A site built mostly from helices poses a mixed chemical problem: greasy side chains lie right beside charged and polar ones, and a binder has to cover the former without leaving the latter short of partners. The target here was such a surface on a Clostridium bacteriohemerythrin, and the binder was a nanobody. Every structure and binding outcome below was computed, not measured.

Target sequence: MFNWKEEYSVGVKAIDNQHKELFNLGNMIYNKIKSNNKDKMEDVKLIIKRLHEYTIYHFEYEESLMEKYNYRDYFQHQNSHKDFIDALDNMEDLDMLINQDKALVDMLNFVLEWITKHILKEDMQYKEFFLNKITG

Starting nanobody: QVQLQESGGGLVQPGGSLRLSCAASGLIEYELSMSWYRQAPGKERELVATTYGSVDITQYADSVKGRFTISRDNAKNTVSLQMNSLKPEDTAVYYCNLYDIYRGRPEDYWGQGTQVTVSS

Co-folded model of the target and the binder:
Amino acid sequence: MFNWKEEYSVGVKAIDNQHKELFNLGNMIYNKIKSNNKDKMEDVKLIIKRLHEYTIYHFEYEESLMEKYNYRDYFQHQNSHKDFIDALDNMEDLDMLINQDKALVDMLNFVLEWITKHILKEDMQYKEFFLNKITG
Amino acid sequence: QVQLQESGGGLVQPGGSLRLSCAASGLIEYELSMSWYRQAPGKERELVATTYGSVDITQYADSVKGRFTISRDNAKNTVSLQMNSLKPEDTAVYYCNLYDIYRGRPEDYWGQGTQVTVSS
């Protein structure tokens, strides 16, 4: 179970809400794995597709703000986003020849690890920057 | 480079117990899955148990459920396998695995293996 924590806030309500939705999508995948129903793989694939689409939306939103306010580390942040999408694309082939269940949990674990560390390391760096631009 | 070192193997009587340990070292950016596999003579390597860094899910082969327990210490980058009620069928070389999915393509890292022998 992946819970939002107040320490994850980057001070921009729209971005915080998007981060919360990413955790929600991760929790939906987690709950499907835990339920272990016959149809879990089909259901999880649909949620992963939604997670992928929402992540692209979220990254585009973040990048548009960085561009609007001329954030200096824009390229580095954009590259980090690209690396994550590439990793997702490599993992979307859930037809593992040996163990689909393990591959599914590996994907969920990576997504959760990445999102949490990205927020705490990279997104937090722009917290002070946007606060100064938005509030004054 | 990631390096894995297993320990704890040995000879034990049926019904006995052993605890395997695996220490991971090197540059590990994400707390990825760590697993125990085993390979008996003349057989293919098979998954025994898996644990994950952030997700609180553990997975076991049917043949070891209820007898083996995998555990993880993220602070020490170690994974352990407590093996109880051992049977002759559990005789194998046990390998520690770390599955790194961060790079441009997934990679498995393997230890050198530790022998477990269960015999009268």

Residues are numbered sequentially along each chain, not by an antibody scheme. All three binding loops, CDR1 to CDR3, touched the target at the start. Each trial made replacements in the incumbent, the best nanobody so far.

## Trial 1: Two CDR3 positions

Under Ile101Trp/Gly104Gln, predicted binding was worse. Tryptophan lay against target Met91 and Phe110, as isoleucine had, and glutamine kept the backbone hydrogen bond to target Asn90. The extra bulk found no new partners, though the contacts did not explain the decline.

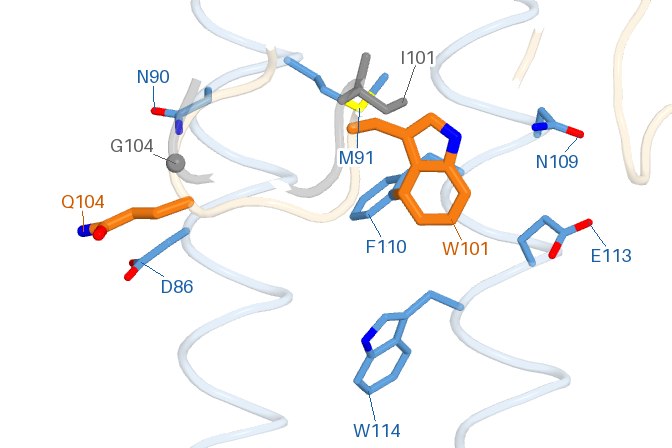
Ile101Trp/Gly104Gln near target Asn90, Met91 and Phe110, with old side chains in gray, new ones in orange and target residues in blue. Only one of the repeated predictions is pictured each time, with dashes for its possible hydrogen bonds; the description keeps to bonds found in a majority of the models.

## Trial 2: A pair of glutamates

With Ser35Glu/Asp56Glu, the nanobody was expected to bind far less tightly. Its CDR1 Ser35 had grazed target Lys102, and its CDR2 Asp56 had hydrogen-bonded to target Tyr30. The variant could not be placed reliably, so the cause stayed unclear.

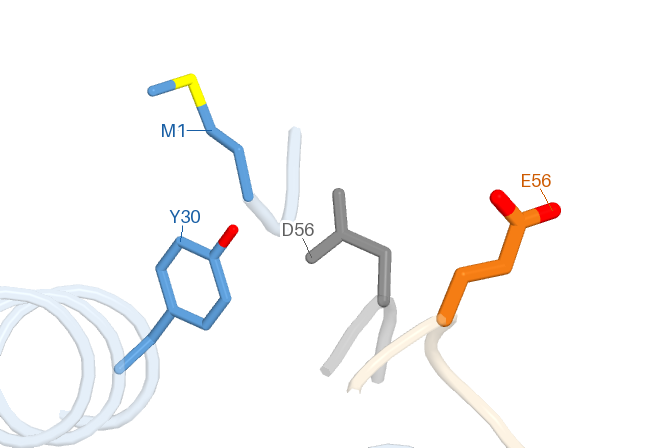
Asp56Glu laid onto the earlier design's pose, near target Met1 and Tyr30.

## Trial 3: Isoleucine in CDR2

For Ser54Ile, the modelled strength of binding grew. Serine had hydrogen-bonded to target Glu113. Isoleucine gave up that bond but still leaned on the glutamate, kept the backbone bond to target Asn109, and reached target Phe2 and Leu112. Covering those nonpolar side chains probably repaid the loss. Binder Tyr102 also gained a hydrogen bond to target Glu113, and this variant became the incumbent.

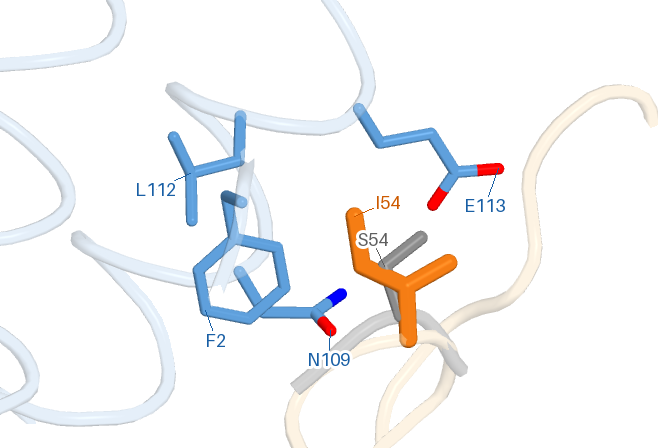
Ser54Ile among target Phe2, Asn109, Leu112 and Glu113.

## Trial 4: An acid at position 50

Thr50Glu was computed to bind much more weakly. The CDR2 threonine had rested against target Lys102. A glutamate might seem a natural partner for lysine, but no trustworthy pose emerged, suggesting that this spot suited a compact, neutral side chain.

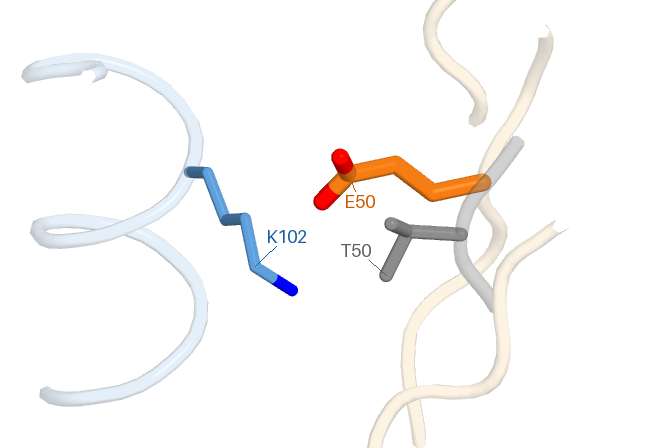
Thr50Glu beside target Lys102.

## Trial 5: Two hydroxyls in CDR1

Tyr30Phe/Ser33Ala moved predicted affinity up. In the incumbent, the tyrosine had touched target Glu113 and Lys117; phenylalanine also reached target Phe110 and Trp114, a plausible home for a nonpolar ring. Alanine gave up serine's hydrogen bond to target Asp106, which binder Tyr52 picked up. Neither replacement was tested alone, and both were carried forward.

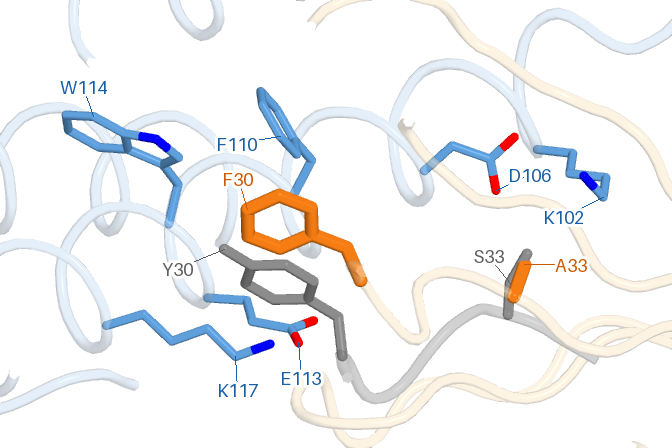
Tyr30Phe/Ser33Ala with target Lys102, Asp106, Phe110, Glu113, Trp114 and Lys117.

## Trial 6: A change in each loop

Under Phe30Trp/Tyr52Val/Ile101Ala, modelled binding was far worse. Binder Phe30 and Ile101 had shared target Phe110, while binder Tyr52 had covered target Val105, Asp106 and Asn109. Resizing all three may have spoiled the fit, but there was no dependable pose to show how.

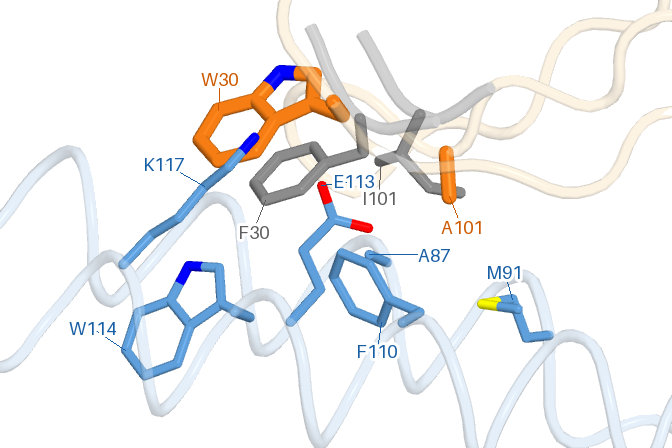
Phe30Trp/Ile101Ala laid onto the earlier design's pose, near target Met91, Phe110 and Trp114.

## Trial 7: Valine and asparagine

With Phe30Val/Gly104Asn, the binder was expected to hold on much less tightly. Valine kept none of the ring's contacts, probably for lack of reach. Asparagine hydrogen-bonded to target Asp83, but glycine's backbone bonds to target Ala87 and Asn90 disappeared. Either loss could have been responsible.

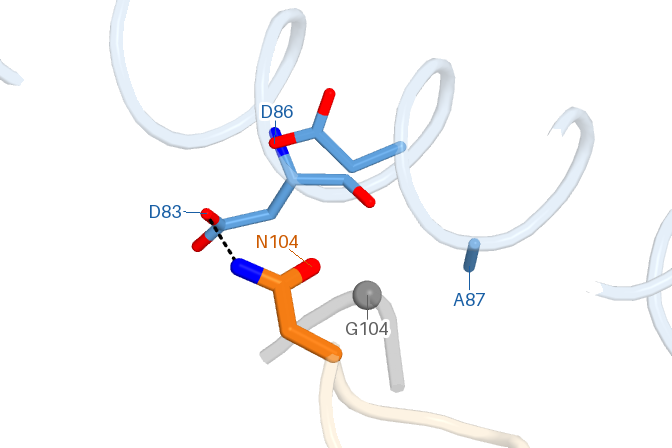
Gly104Asn near target Asp83, Asp86 and Ala87.

## Trial 8: Two tyrosines and an aspartate

For Ser35Tyr/Thr50Asp/Gly104Tyr, predicted binding strength shrank sharply. Binder Tyr35 engaged target Lys102 and Asp106, but the aspartate only brushed the lysine that threonine had rested on. Binder Tyr104 grazed target Asp86 and lost both of glycine's backbone bonds. These losses echoed earlier trouble at binder positions 50 and 104, without isolating either.

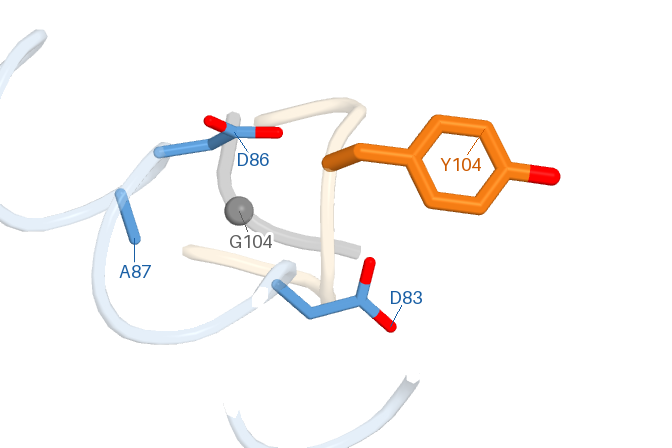
Gly104Tyr near target Asp83, Asp86 and Ala87.

## Trial 9: A longer acid in CDR3

Asp100Glu left computed binding essentially unaltered. Neither acid made lasting contact with the target, which probably explained why an extra methylene mattered so little. The incumbent stayed.

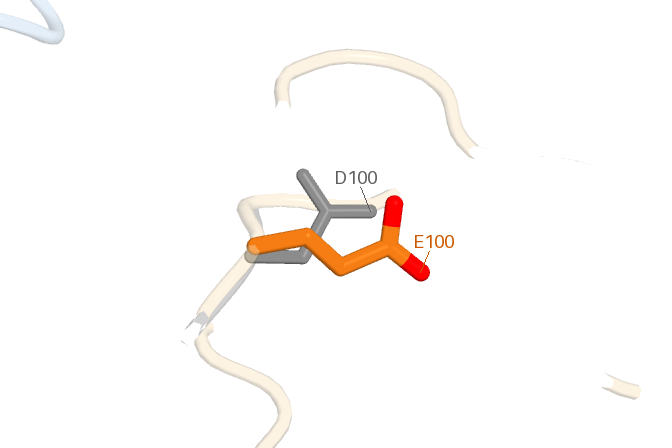
Asp100Glu, with no target residue close enough to be drawn.

## Trial 10: Across CDR1 and CDR2

Leu32Tyr/Ser35Glu/Ile54Leu left predicted affinity about level. Glutamate formed a salt bridge with target Lys102, and the new leucine sat against target Phe2, Leu112 and Glu113, much as isoleucine first had. However, tyrosine lost binder Leu32's contact with target Phe110, and hydrogen bonds elsewhere vanished. Gains and losses may have cancelled, and nothing was kept. Ser35Glu, part of trial 2, was tolerated in this company.

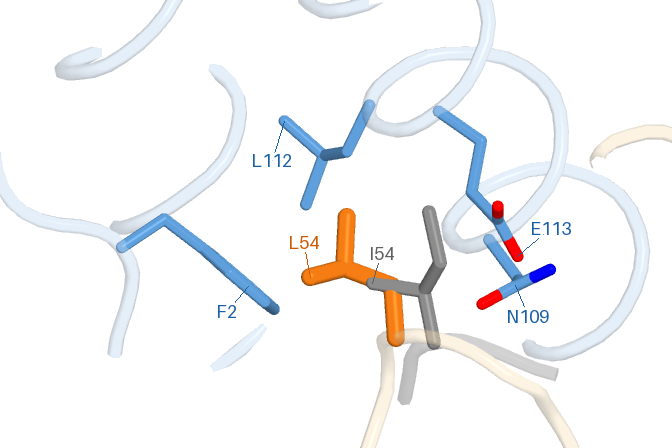
Ile54Leu among target Phe2, Asn109, Leu112 and Glu113.

## Trial 11: Across CDR1 and CDR3

Under Ala33Ser/Ile101Val/Glu107Tyr, predicted binding was better. The restored serine hydrogen-bonded to target Lys102 and Asp106, which alanine had only skimmed. Valine stayed against target Phe110 but let go of target Ala87 and Met91, while binder position 107 had no stable contact before or after. Serine's bonds offered a plausible explanation, though the credit could not be divided. All three replacements entered the incumbent.

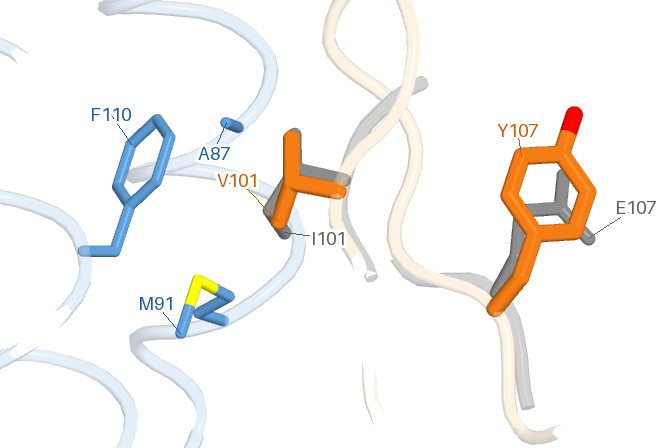
Ile101Val/Glu107Tyr with target Ala87, Met91 and Phe110.

## Trial 12: Tryptophan in CDR2

With Gln59Trp, the nanobody was expected to bind less tightly. Glutamine had hydrogen-bonded to the backbone of target Asp101, whereas tryptophan leaned on target Lys102. The backbone bond from binder Gly53 to target Asn109 also went. The new packing apparently did not make up for these polar contacts.

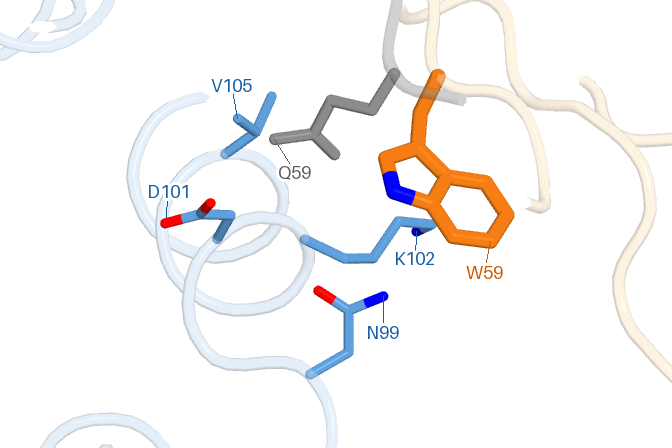
Gln59Trp near target Asn99, Asp101, Lys102 and Val105.

## Trial 13: A shift in charge

For Glu31Leu/Tyr102Arg, modelled binding strength fell. In CDR1, leucine kept the backbone bond to target Asn109 and added contact with target Glu113. In CDR3, arginine reached target Phe110, where tyrosine had lacked a steady partner. Meanwhile, binder Leu32 came away from target Met91, Asp106 and Phe110, possibly outweighing those gains.

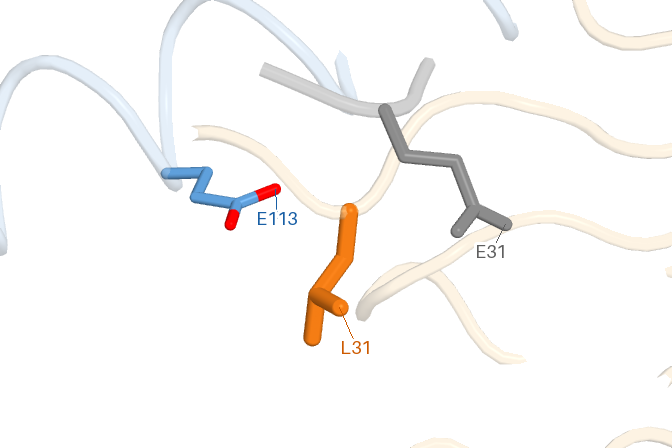
Glu31Leu beside target Glu113.

## Trial 14: An acid at position 99

Tyr99Asp was computed to bind far more weakly. The CDR3 tyrosine had lain against target Asp106. Aspartate made a salt bridge with target Lys102, but also put its negative charge beside that target acid, and binder Phe30 lost touch with target Phe110 and Trp114. Repulsion and lost packing likely cost more than the bridge returned.

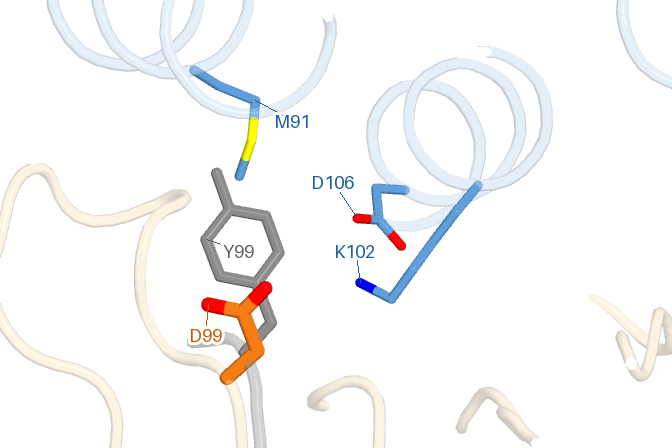
Tyr99Asp with target Met91, Lys102 and Asp106.

## Trial 15: Arginine on its own

Tyr102Arg moved predicted affinity down. Arginine again settled on target Phe110, while binder Phe30 lost that contact and binder Leu32 left target Met91 and Asp106. The arginine may have disturbed CDR1 packing, and could by itself have accounted for trial 13.

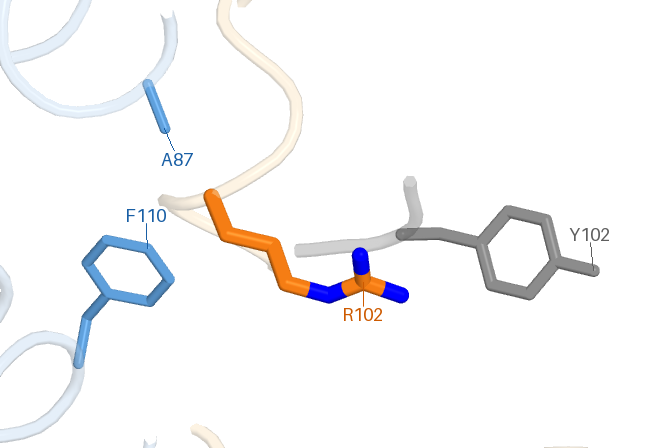
Tyr102Arg near target Ala87 and Phe110, with the old binder laid onto the new pose.

## Trial 16: Alanine and two glutamates

Under Phe30Ala/Val55Glu/Tyr99Glu, predicted binding was far worse. No credible pose emerged, but the old contacts suggested several reasons. Alanine removed the ring beside target Trp114, one glutamate replaced a valine nestled among target Phe2, Tyr30, Val105 and Leu108, and the other again risked putting an acid near target Asp106.

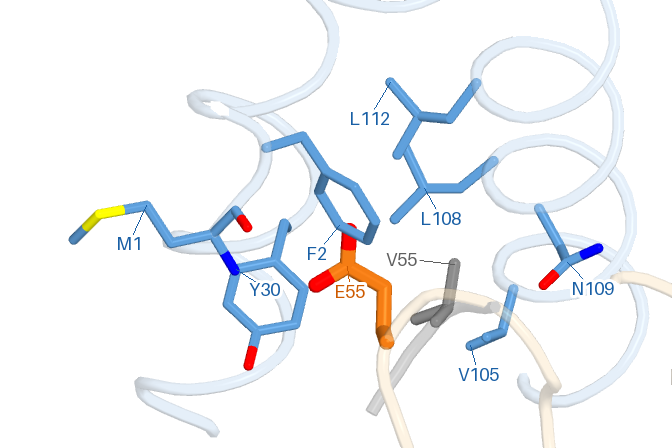
Val55Glu laid onto the earlier design's pose, among target Phe2, Tyr30, Val105 and Leu108.

## Trial 17: Neutralizing two acids

With Glu31Leu/Asp108Asn, the binder was expected to bind about as tightly. Its position 31 held target Asn109 through the backbone, which leucine could do as well as glutamate, and its CDR3 position 108 had no steady contact either way. Neither charge seemed important, and the incumbent stayed.

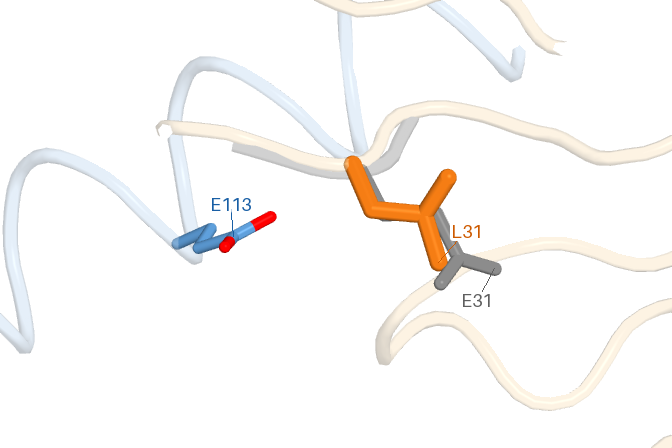
Glu31Leu next to target Glu113.

## What the predictions favored

The best design came from trial 11 and was predicted to bind far better than the start. It carried Tyr30Phe/Ser54Ile/Ile101Val/Glu107Tyr, with position 33 back at serine. Of these, only Ser54Ile had been tested alone.

Final nanobody: QVQLQESGGGLVQPGGSLRLSCAASGLIEFELSMSWYRQAPGKERELVATTYGIVDITQYADSVKGRFTISRDNAKNTVSLQMNSLKPEDTAVYYCNLYDVYRGRPYDYWGQGTQVTVSS

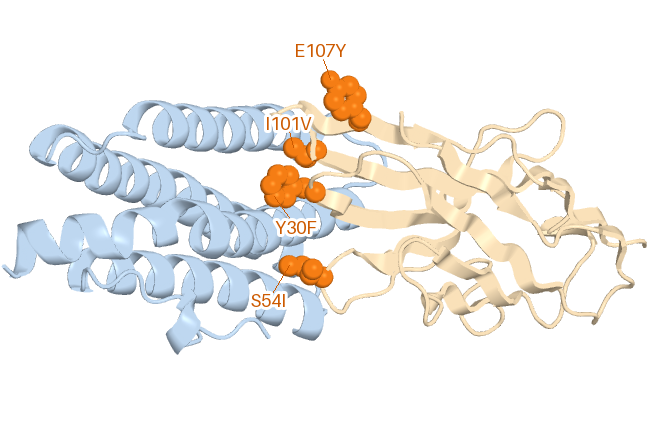
The final complex, with the target in pale blue, the binder in pale orange and side chains that differ from the start as orange spheres.

The predictions favored nonpolar cover for two target patches. Around target Phe110 and Trp114, that meant phenylalanine at binder position 30, supported by binder Leu32 and Val101. Around target Phe2, Tyr30, Val105, Leu108 and Leu112, it meant branched aliphatic side chains at binder positions 54, 55 and 57.

Near target Lys102 and Asp106, they favored neutral partners: the binder's small Ser33 and Thr50 and aromatic Tyr52 and Tyr99. Hydrogen bonds completed the interface, linking binder Gln59 to the backbone of target Asp101, the CDR1 and CDR2 backbones to target Asn109, and binder Gly104 to target Ala87 and Asn90.

On the binder, the predictions argued against acids at positions 50 and 99, despite the nearby lysine, and against tryptophan at 59 and arginine at 102. Replacing Phe30 or Gly104, or putting an acid at 55, also looked unfavorable, although those changes were only tried in combination with others.